Antibody side chains against a DUF779 domain-containing protein

A lone tryptophan lay on one strand of the site, with a glutamate two positions along and a mixture of nonpolar and charged side chains nearby. The target was a DUF779 domain-containing protein from Actinomycetes, and the binder was an antibody Fv.

Target sequence: MTRSLPADVLDVLDTVLRRDNPVHRALRRQVPHLKICNRCACGCGTAFFELDTTAVERVASAGSRTVVAADAQLYTDEGECVGEVLVFTHDGYLSWLEVCSLSDEVEVTLSAARRWLQSNMDADN

Starting antibody: VH: EVQLVESGGGLVQPGGSLRLSCAASGFTFSDAFMNWVRQAPGKGLEWVGQIDHKYLGYTTHYAESVKGRFTISRDDSKNSLYLQMNSLKTEDTAVYYCARRQLGSRGLDYWGQGTTVTVSS VL: DIVMTQTPLSLSVTPGQPASISCKSSQSLLYGESYTYLNWVLQKPGQSPQRLIYEASKRASGVPDRFSGSGSGTDFTLKISRVEAEDVGVYYCMQDYDGYTFGQGTKLEIK

A model of the two together, with the target as the first chain:
Amino acid sequence: MTRSLPADVLDVLDTVLRRDNPVHRALRRQVPHLKICNRCACGCGTAFFELDTTAVERVASAGSRTVVAADAQLYTDEGECVGEVLVFTHDGYLSWLEVCSLSDEVEVTLSAARRWLQSNMDADN
Amino acid sequence: EVQLVESGGGLVQPGGSLRLSCAASGFTFSDAFMNWVRQAPGKGLEWVGQIDHKYLGYTTHYAESVKGRFTISRDDSKNSLYLQMNSLKTEDTAVYYCARRQLGSRGLDYWGQGTTVTVSS
Amino acid sequence: DIVMTQTPLSLSVTPGQPASISCKSSQSLLYGESYTYLNWVLQKPGQSPQRLIYEASKRASGVPDRFSGSGSGTDFTLKISRVEAEDVGVYYCMQDYDGYTFGQGTKLEIK
Repeated sequence: MTRSLPADVLDVLDTVLRRDNPVHRALRRQVPHLKICNRCACGCGTAFFELDTTAVERVASAGSRTVVAADAQLYTDEGECVGEVLVFTHDGYLSWLEVCSLSDEVEVTLSAARRWLQSNMDADN
Repeated sequence: EVQLVESGGGLVQPGGSLRLSCAASGFTFSDAFMNWVRQAPGKGLEWVGQIDHKYLGYTTHYAESVKGRFTISRDDSKNSLYLQMNSLKTEDTAVYYCARRQLGSRGLDYWGQGTTVTVSS
Repeated sequence: DIVMTQTPLSLSVTPGQPASISCKSSQSLLYGESYTYLNWVLQKPGQSPQRLIYEASKRASGVPDRFSGSGSGTDFTLKISRVEAEDVGVYYCMQDYDGYTFGQGTKLEIK
């Protein structure tokens, strides 16, 4: 088993791309082919991808432009929205996972997002 | 504290060239998507193009009306965005704005004050 | 190209009264069943544009809560619950689904 993606990236992608629609299904097929080519220098955990475009099909509806393909808002255990994660595609391929903070007081990182997204799913059940 | 300051506008004849600059400060320029948007006199806003940040290899994108004539570039070491305009037409007369899309944000979240380009015979 | 159509193009409002601006896109701005590519931008007289609303309904930092955005798909609305003198200017809707395209603008004036 080759693990090219860190667990925080993989778990967040799995959660945000979870919907049963043609776009998310096609993008989930791309995830095993991703490699991290860069991380944002700020420490937030934003990750930039590359992949072999001959190994997997593009998502036709995304076209040749950069598009937000999926997102999730980040809520603390107290219910405060403190940020969001965004999944971007370029030319129909997964391109980067972006972490955005909406809070000056709460540190919003991909690791925190991973925990909050899992906690929110557990609470919904 | 975020500042975007455009310069290089002026009067030019049709078929001429101009180079616009945008000096940025107050944010990590290398992490941002940078855009040019223009506004003809008495008209609305029109997107001109975008250059991606370093993480996406500085790829450029253009509106159809300027493809082949305009070139966007940037120099992250100087926190500067550029627009090279060639084969100018009277239709290119406008105020040109530098606009940022910050990593982690959406839309065009900060705009400069603009520089005026006048193309006339 | 995605065409953005605003109505009305001009609006004259008594201070303290509500205002409403409609924006329609030529195609759906909803992607992946959750993200909506619609923004509102204000250009005050003699000033550069500034962001008001992103993702159809989320206010940018520093925007008063009398501004609200709503809608999805192709039909969007910007509302100002009580217009103040500082609200004069031209309001643009903007899509960021495929490049950037602006509506024609709606000029808001105080009666």

All structures and outcomes described here were computed rather than measured. Antibody residues are marked heavy or light and numbered sequentially along each chain, while unmarked residues belong to the target. Each design was made from the current lead, initially the starting antibody.

The first design was heavy R101K + light Y35S. The arginine had formed a salt bridge with E98, and the tyrosine had rested against V68 and D71. Compared with the current lead, the pair produced far looser predicted binding. No reliable complex emerged, so the cost of shortening the cation could not be separated from that of removing the ring.

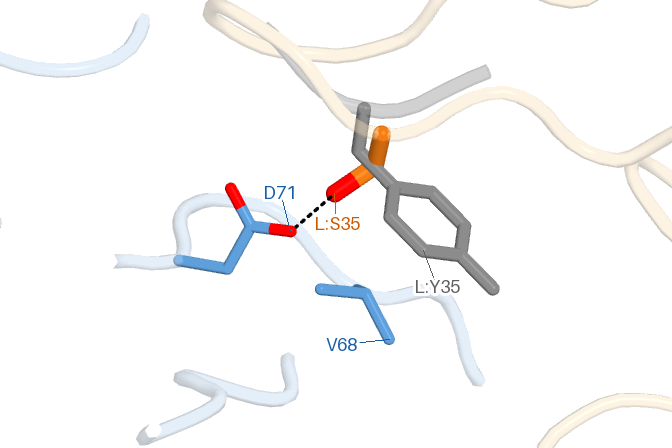
Light Y35S is shown near V68 and D71, with the old side chain gray, the new one orange and target residues blue. The close-ups each come from a single predicted structure, whose polar contacts are dashed; the description keeps to bonds found in a majority of the models.

Heavy G104D replaced a glycine whose backbone was hydrogen-bonded to E98. It greatly weakened modelled binding. The antibody could not be placed with confidence, but a side chain may have crowded this close approach, and a carboxylate would probably have repelled E98.

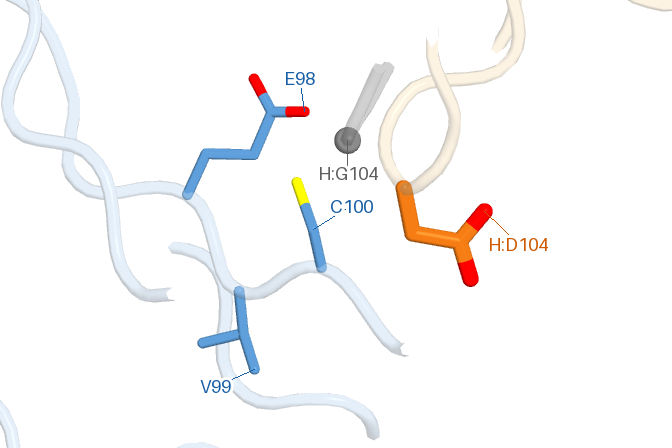
Heavy G104D is shown with E98, V99 and C100.

Heavy R101M + heavy Q102D changed the arginine paired with E98 and a glutamine that only grazed the same residue. Introducing them was predicted to lower binding sharply. No dependable structure resulted, although making the loop more negative plausibly suited its acidic partner poorly.

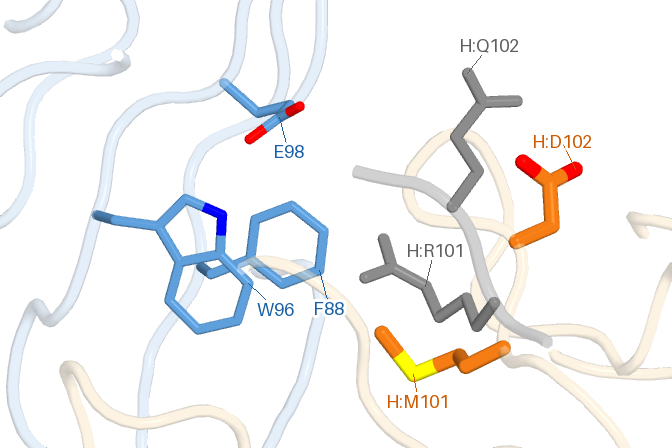
Heavy R101M + heavy Q102D is shown with F88, W96 and E98.

Heavy R101W + light E55N exchanged the same arginine along with a glutamate lying near the like charges of D71 and E84. This variant was computed to bind more weakly than the current lead. Its geometry remained uncertain, but any relief of repulsion apparently failed to make up for the missing salt bridge.

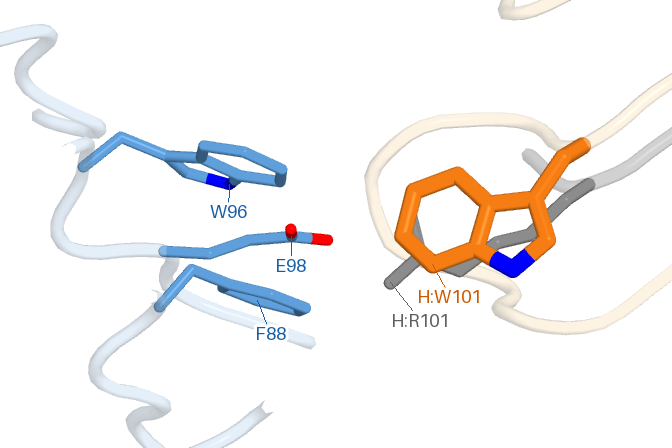
Heavy R101W is shown with F88, W96 and E98.

Heavy R101I altered the arginine opposite E98 and nothing else. The variant was expected to show weaker binding than the current lead. Again no arrangement was convincing, but this single replacement suggested that the arginine itself mattered, presumably because a branched hydrocarbon cannot pair with a carboxylate.

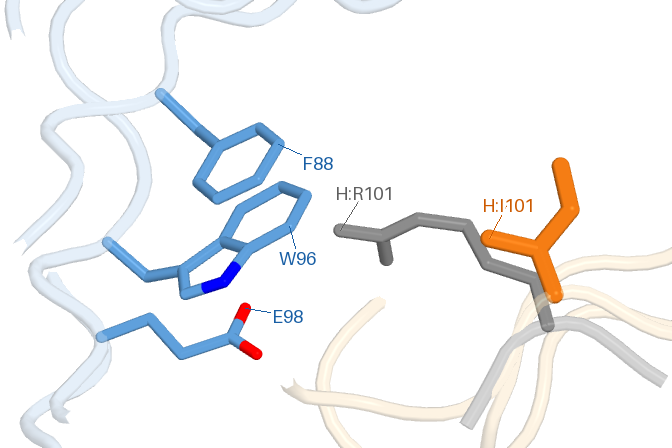
Heavy R101I is shown with F88, W96 and E98.

Light Y31E replaced a tyrosine lying across V67, V68 and A69. Its predicted effect on binding was strongly favorable, and the design became the current lead. The glutamate kept contact with V67 and formed a salt bridge with R65. Elsewhere, heavy R106 paired with E98 and light Y54 met L102. A charge matched to R65 seemed more useful here than broad aromatic contact, though the distant gains may have contributed.

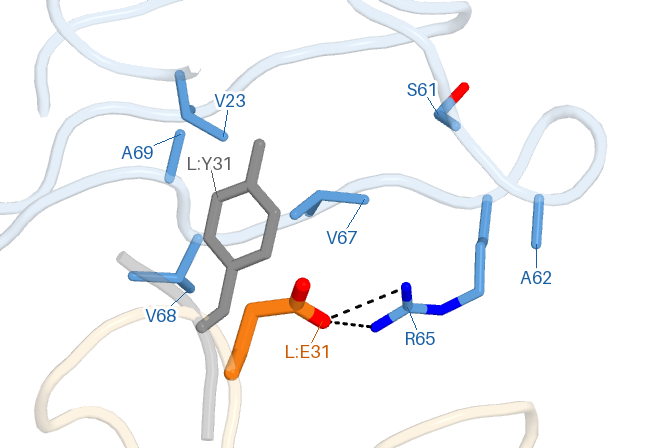
Light Y31E is shown with nearby residues including R65, V67, V68 and A69.

Light E31W + light E33W exchanged that new glutamate and a second one, which had a salt bridge to R19 and a hydrogen bond to N21. Together they produced much looser modelled binding than the current lead. Light W31 spread over V23, A62, V67, V68 and A69, and light W33 leaned on N21. Both salt bridges disappeared, as did a backbone hydrogen bond from light Y97 to R65. The added nonpolar contact apparently could not repay these polar losses.

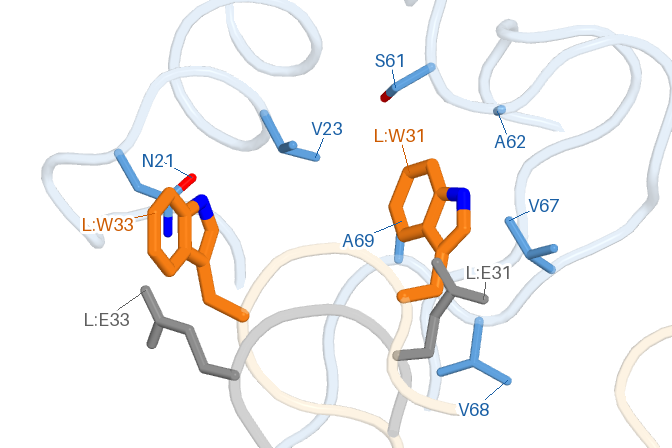
Light E31W + light E33W is shown with residues including N21, V23, A62 and V67.

Heavy F33L replaced a phenylalanine set against W96, the tryptophan of the site. It severely weakened predicted binding. No trustworthy complex was available to explain this, but leucine may have been a poor substitute for a flat ring against the indole.

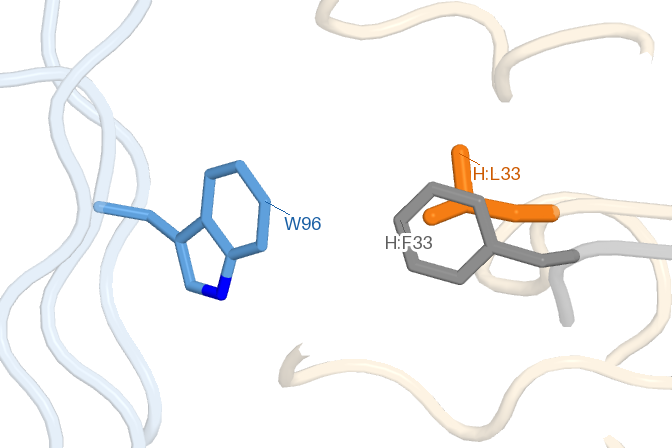
Heavy F33L is shown beside W96.

Heavy R101Y + light Y37V changed the arginine bridging to E98 and a tyrosine that touched V68 and hydrogen-bonded to its backbone. Introducing the pair lowered computed binding greatly. The antibody sat differently, with heavy Y101 against P22 and light V37 lacking any lasting contact. Losing both polar anchors probably undid the original orientation.

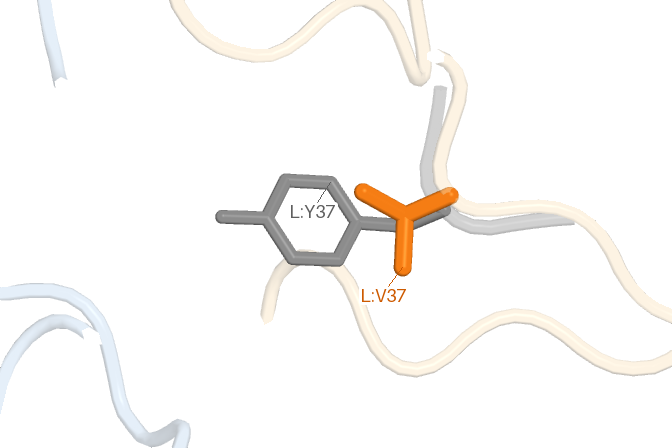
Light Y37V is shown with the earlier antibody overlaid on the new pose and no target residue near enough to draw.

Heavy Y55N + heavy S105Q replaced a tyrosine resting on N38 and F48 and a serine that brushed E98 and C100. This variant was predicted to bind more tightly than the current lead, and both replacements were carried forward. Heavy N55 retained both contacts and added a hydrogen bond to N38, whereas heavy Q105 stayed peripheral. Heavy D31 also gained contact with A41 and a hydrogen bond to the C42 backbone. Pairing of the two asparagine amides offered a plausible explanation, although neither replacement was tested alone.

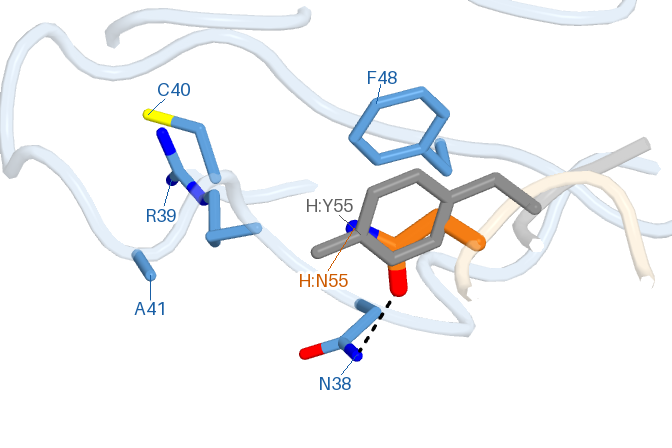
Heavy Y55N is shown with N38, R39, C40, A41 and F48.

Light Y35W + light E55K changed a tyrosine now lying on V68 and L86 and the glutamate near E84. The variant was expected to bind far more weakly than the current lead. Locally the contacts looked reasonable: the tryptophan met D71, E84 and L86, and the lysine bridged to E84 and touched L102. However, the antibody shifted, and heavy D31 lost its hold on C40 and A41. Gains on one chain may thus have been paid for on the other.

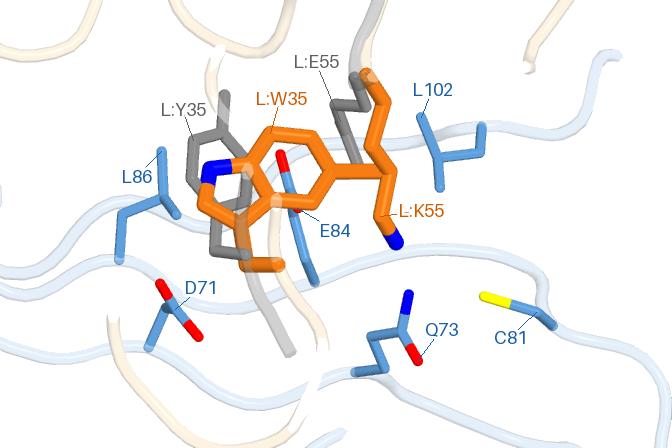
Light Y35W + light E55K is shown near D71, E84, L86 and L102, with the earlier antibody overlaid on the new pose.

Light G32S + light Y54I replaced a glycine with no consistent target contact and a framework tyrosine lying against L102. The computed effect on binding was favorable, and this design became the current lead. Light S32 hydrogen-bonded through its backbone to R19 and also bonded to the backbone of A69, while light I54 scarcely reached L102. Heavy R106 gave up its salt bridge with E98 and settled against C100. The new hydrogen bonds may have outweighed the losses, but the credit belonged to the pair.

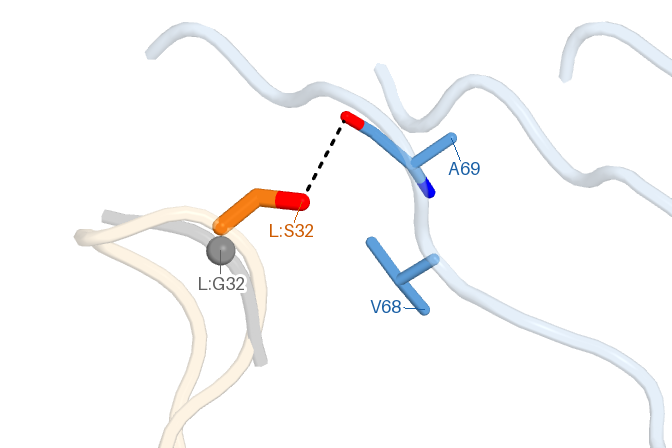
Light G32S is shown with V68 and A69.

Heavy R106P replaced the arginine now resting on L86 and C100. It produced far looser predicted binding than the current lead. Proline kept only the C100 contact, the antibody moved, and heavy D31 lost contacts with C40, A41 and C42. The short, rigid residue probably reshaped its loop as well as leaving L86 out of reach.

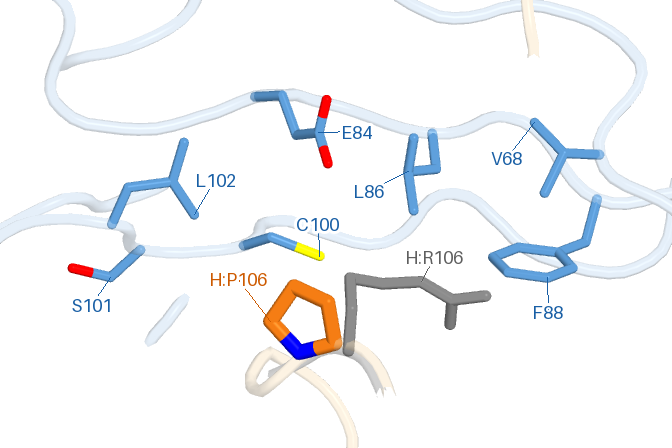
Heavy R106P is shown with residues including E84, L86, F88 and C100.

Heavy G104L + heavy Q105M changed the glycine, whose backbone bonded to E98 and S101, and a glutamine that skimmed E98, C100 and S101. The pair greatly weakened modelled binding. The leucine touched V99, C100 and S101 and kept the S101 bond, the methionine stayed marginal, and further packing appeared elsewhere. Yet the bond to E98 was gone, along with that between light S32 and R19. As with aspartate, a side chain at heavy position 104 may have obstructed the backbone's approach to E98.

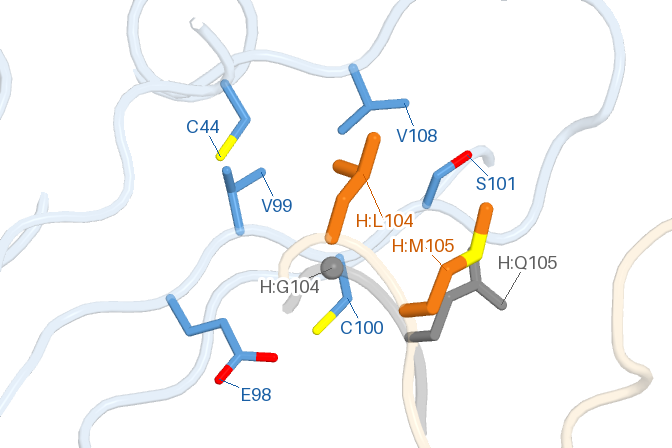
Heavy G104L + heavy Q105M is shown with residues including E98, V99, C100 and S101.

Heavy T28S + light S34P replaced a threonine at the fringe of A41 and C42 and a serine hydrogen-bonded to D71. Introducing them was predicted to lower binding. Heavy S28 merely grazed A41, as light P34 did R19. Light E33 gained contacts with H24, A69 and A70, but the D71 bond vanished, together with those of light S32 and the backbone bond from light Y97 to R65. Proline, which cannot donate a hydrogen bond, may have disturbed this network, though its effect was not isolated.

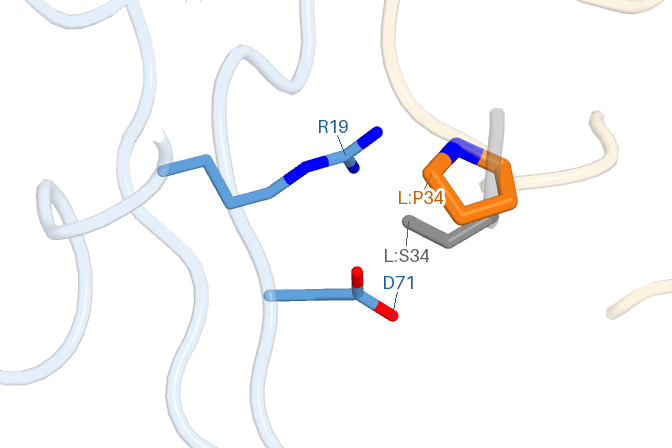
Light S34P is shown with R19 and D71.

The best design overall carried heavy Y55N + heavy S105Q + light Y31E + light G32S + light Y54I. Its interface was modelled with confidence, and its predicted binding was far better than that of the starting antibody.

Final antibody: VH: EVQLVESGGGLVQPGGSLRLSCAASGFTFSDAFMNWVRQAPGKGLEWVGQIDHKNLGYTTHYAESVKGRFTISRDDSKNSLYLQMNSLKTEDTAVYYCARRQLGQRGLDYWGQGTTVTVSS VL: DIVMTQTPLSLSVTPGQPASISCKSSQSLLESESYTYLNWVLQKPGQSPQRLIIEASKRASGVPDRFSGSGSGTDFTLKISRVEAEDVGVYYCMQDYDGYTFGQGTKLEIK

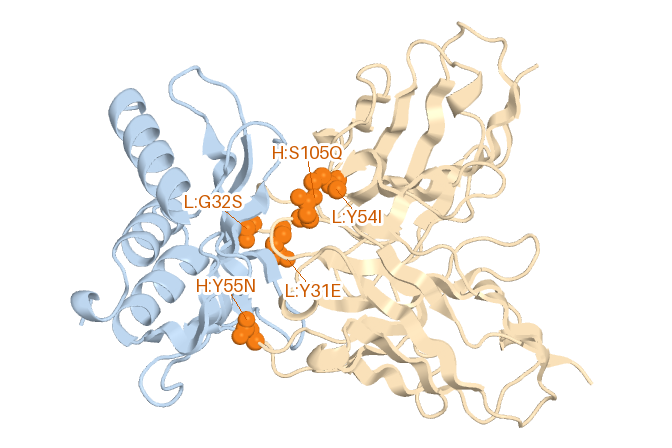
The final complex is shown with the target pale blue, the antibody pale orange and side chains differing from the start as orange spheres.

On the heavy chain, the predictions favored an arginine at 101 to pair with E98, a glycine at 104 to bring the backbone close, and an aromatic ring at 33 against W96. They also preferred arginine to proline at heavy 106, over L86 and C100. On the light chain, they favored glutamate over an aromatic residue at 31, facing R65. Evidence from paired replacements supported small hydrogen-bonding residues at heavy 55, light 32 and light 34, and keeping the tyrosines at light 35 and 37 beside V68. They disfavored removing the cation at heavy 101, adding acids near E98, placing proline at the loop positions tested, and trading polar contacts for bulk.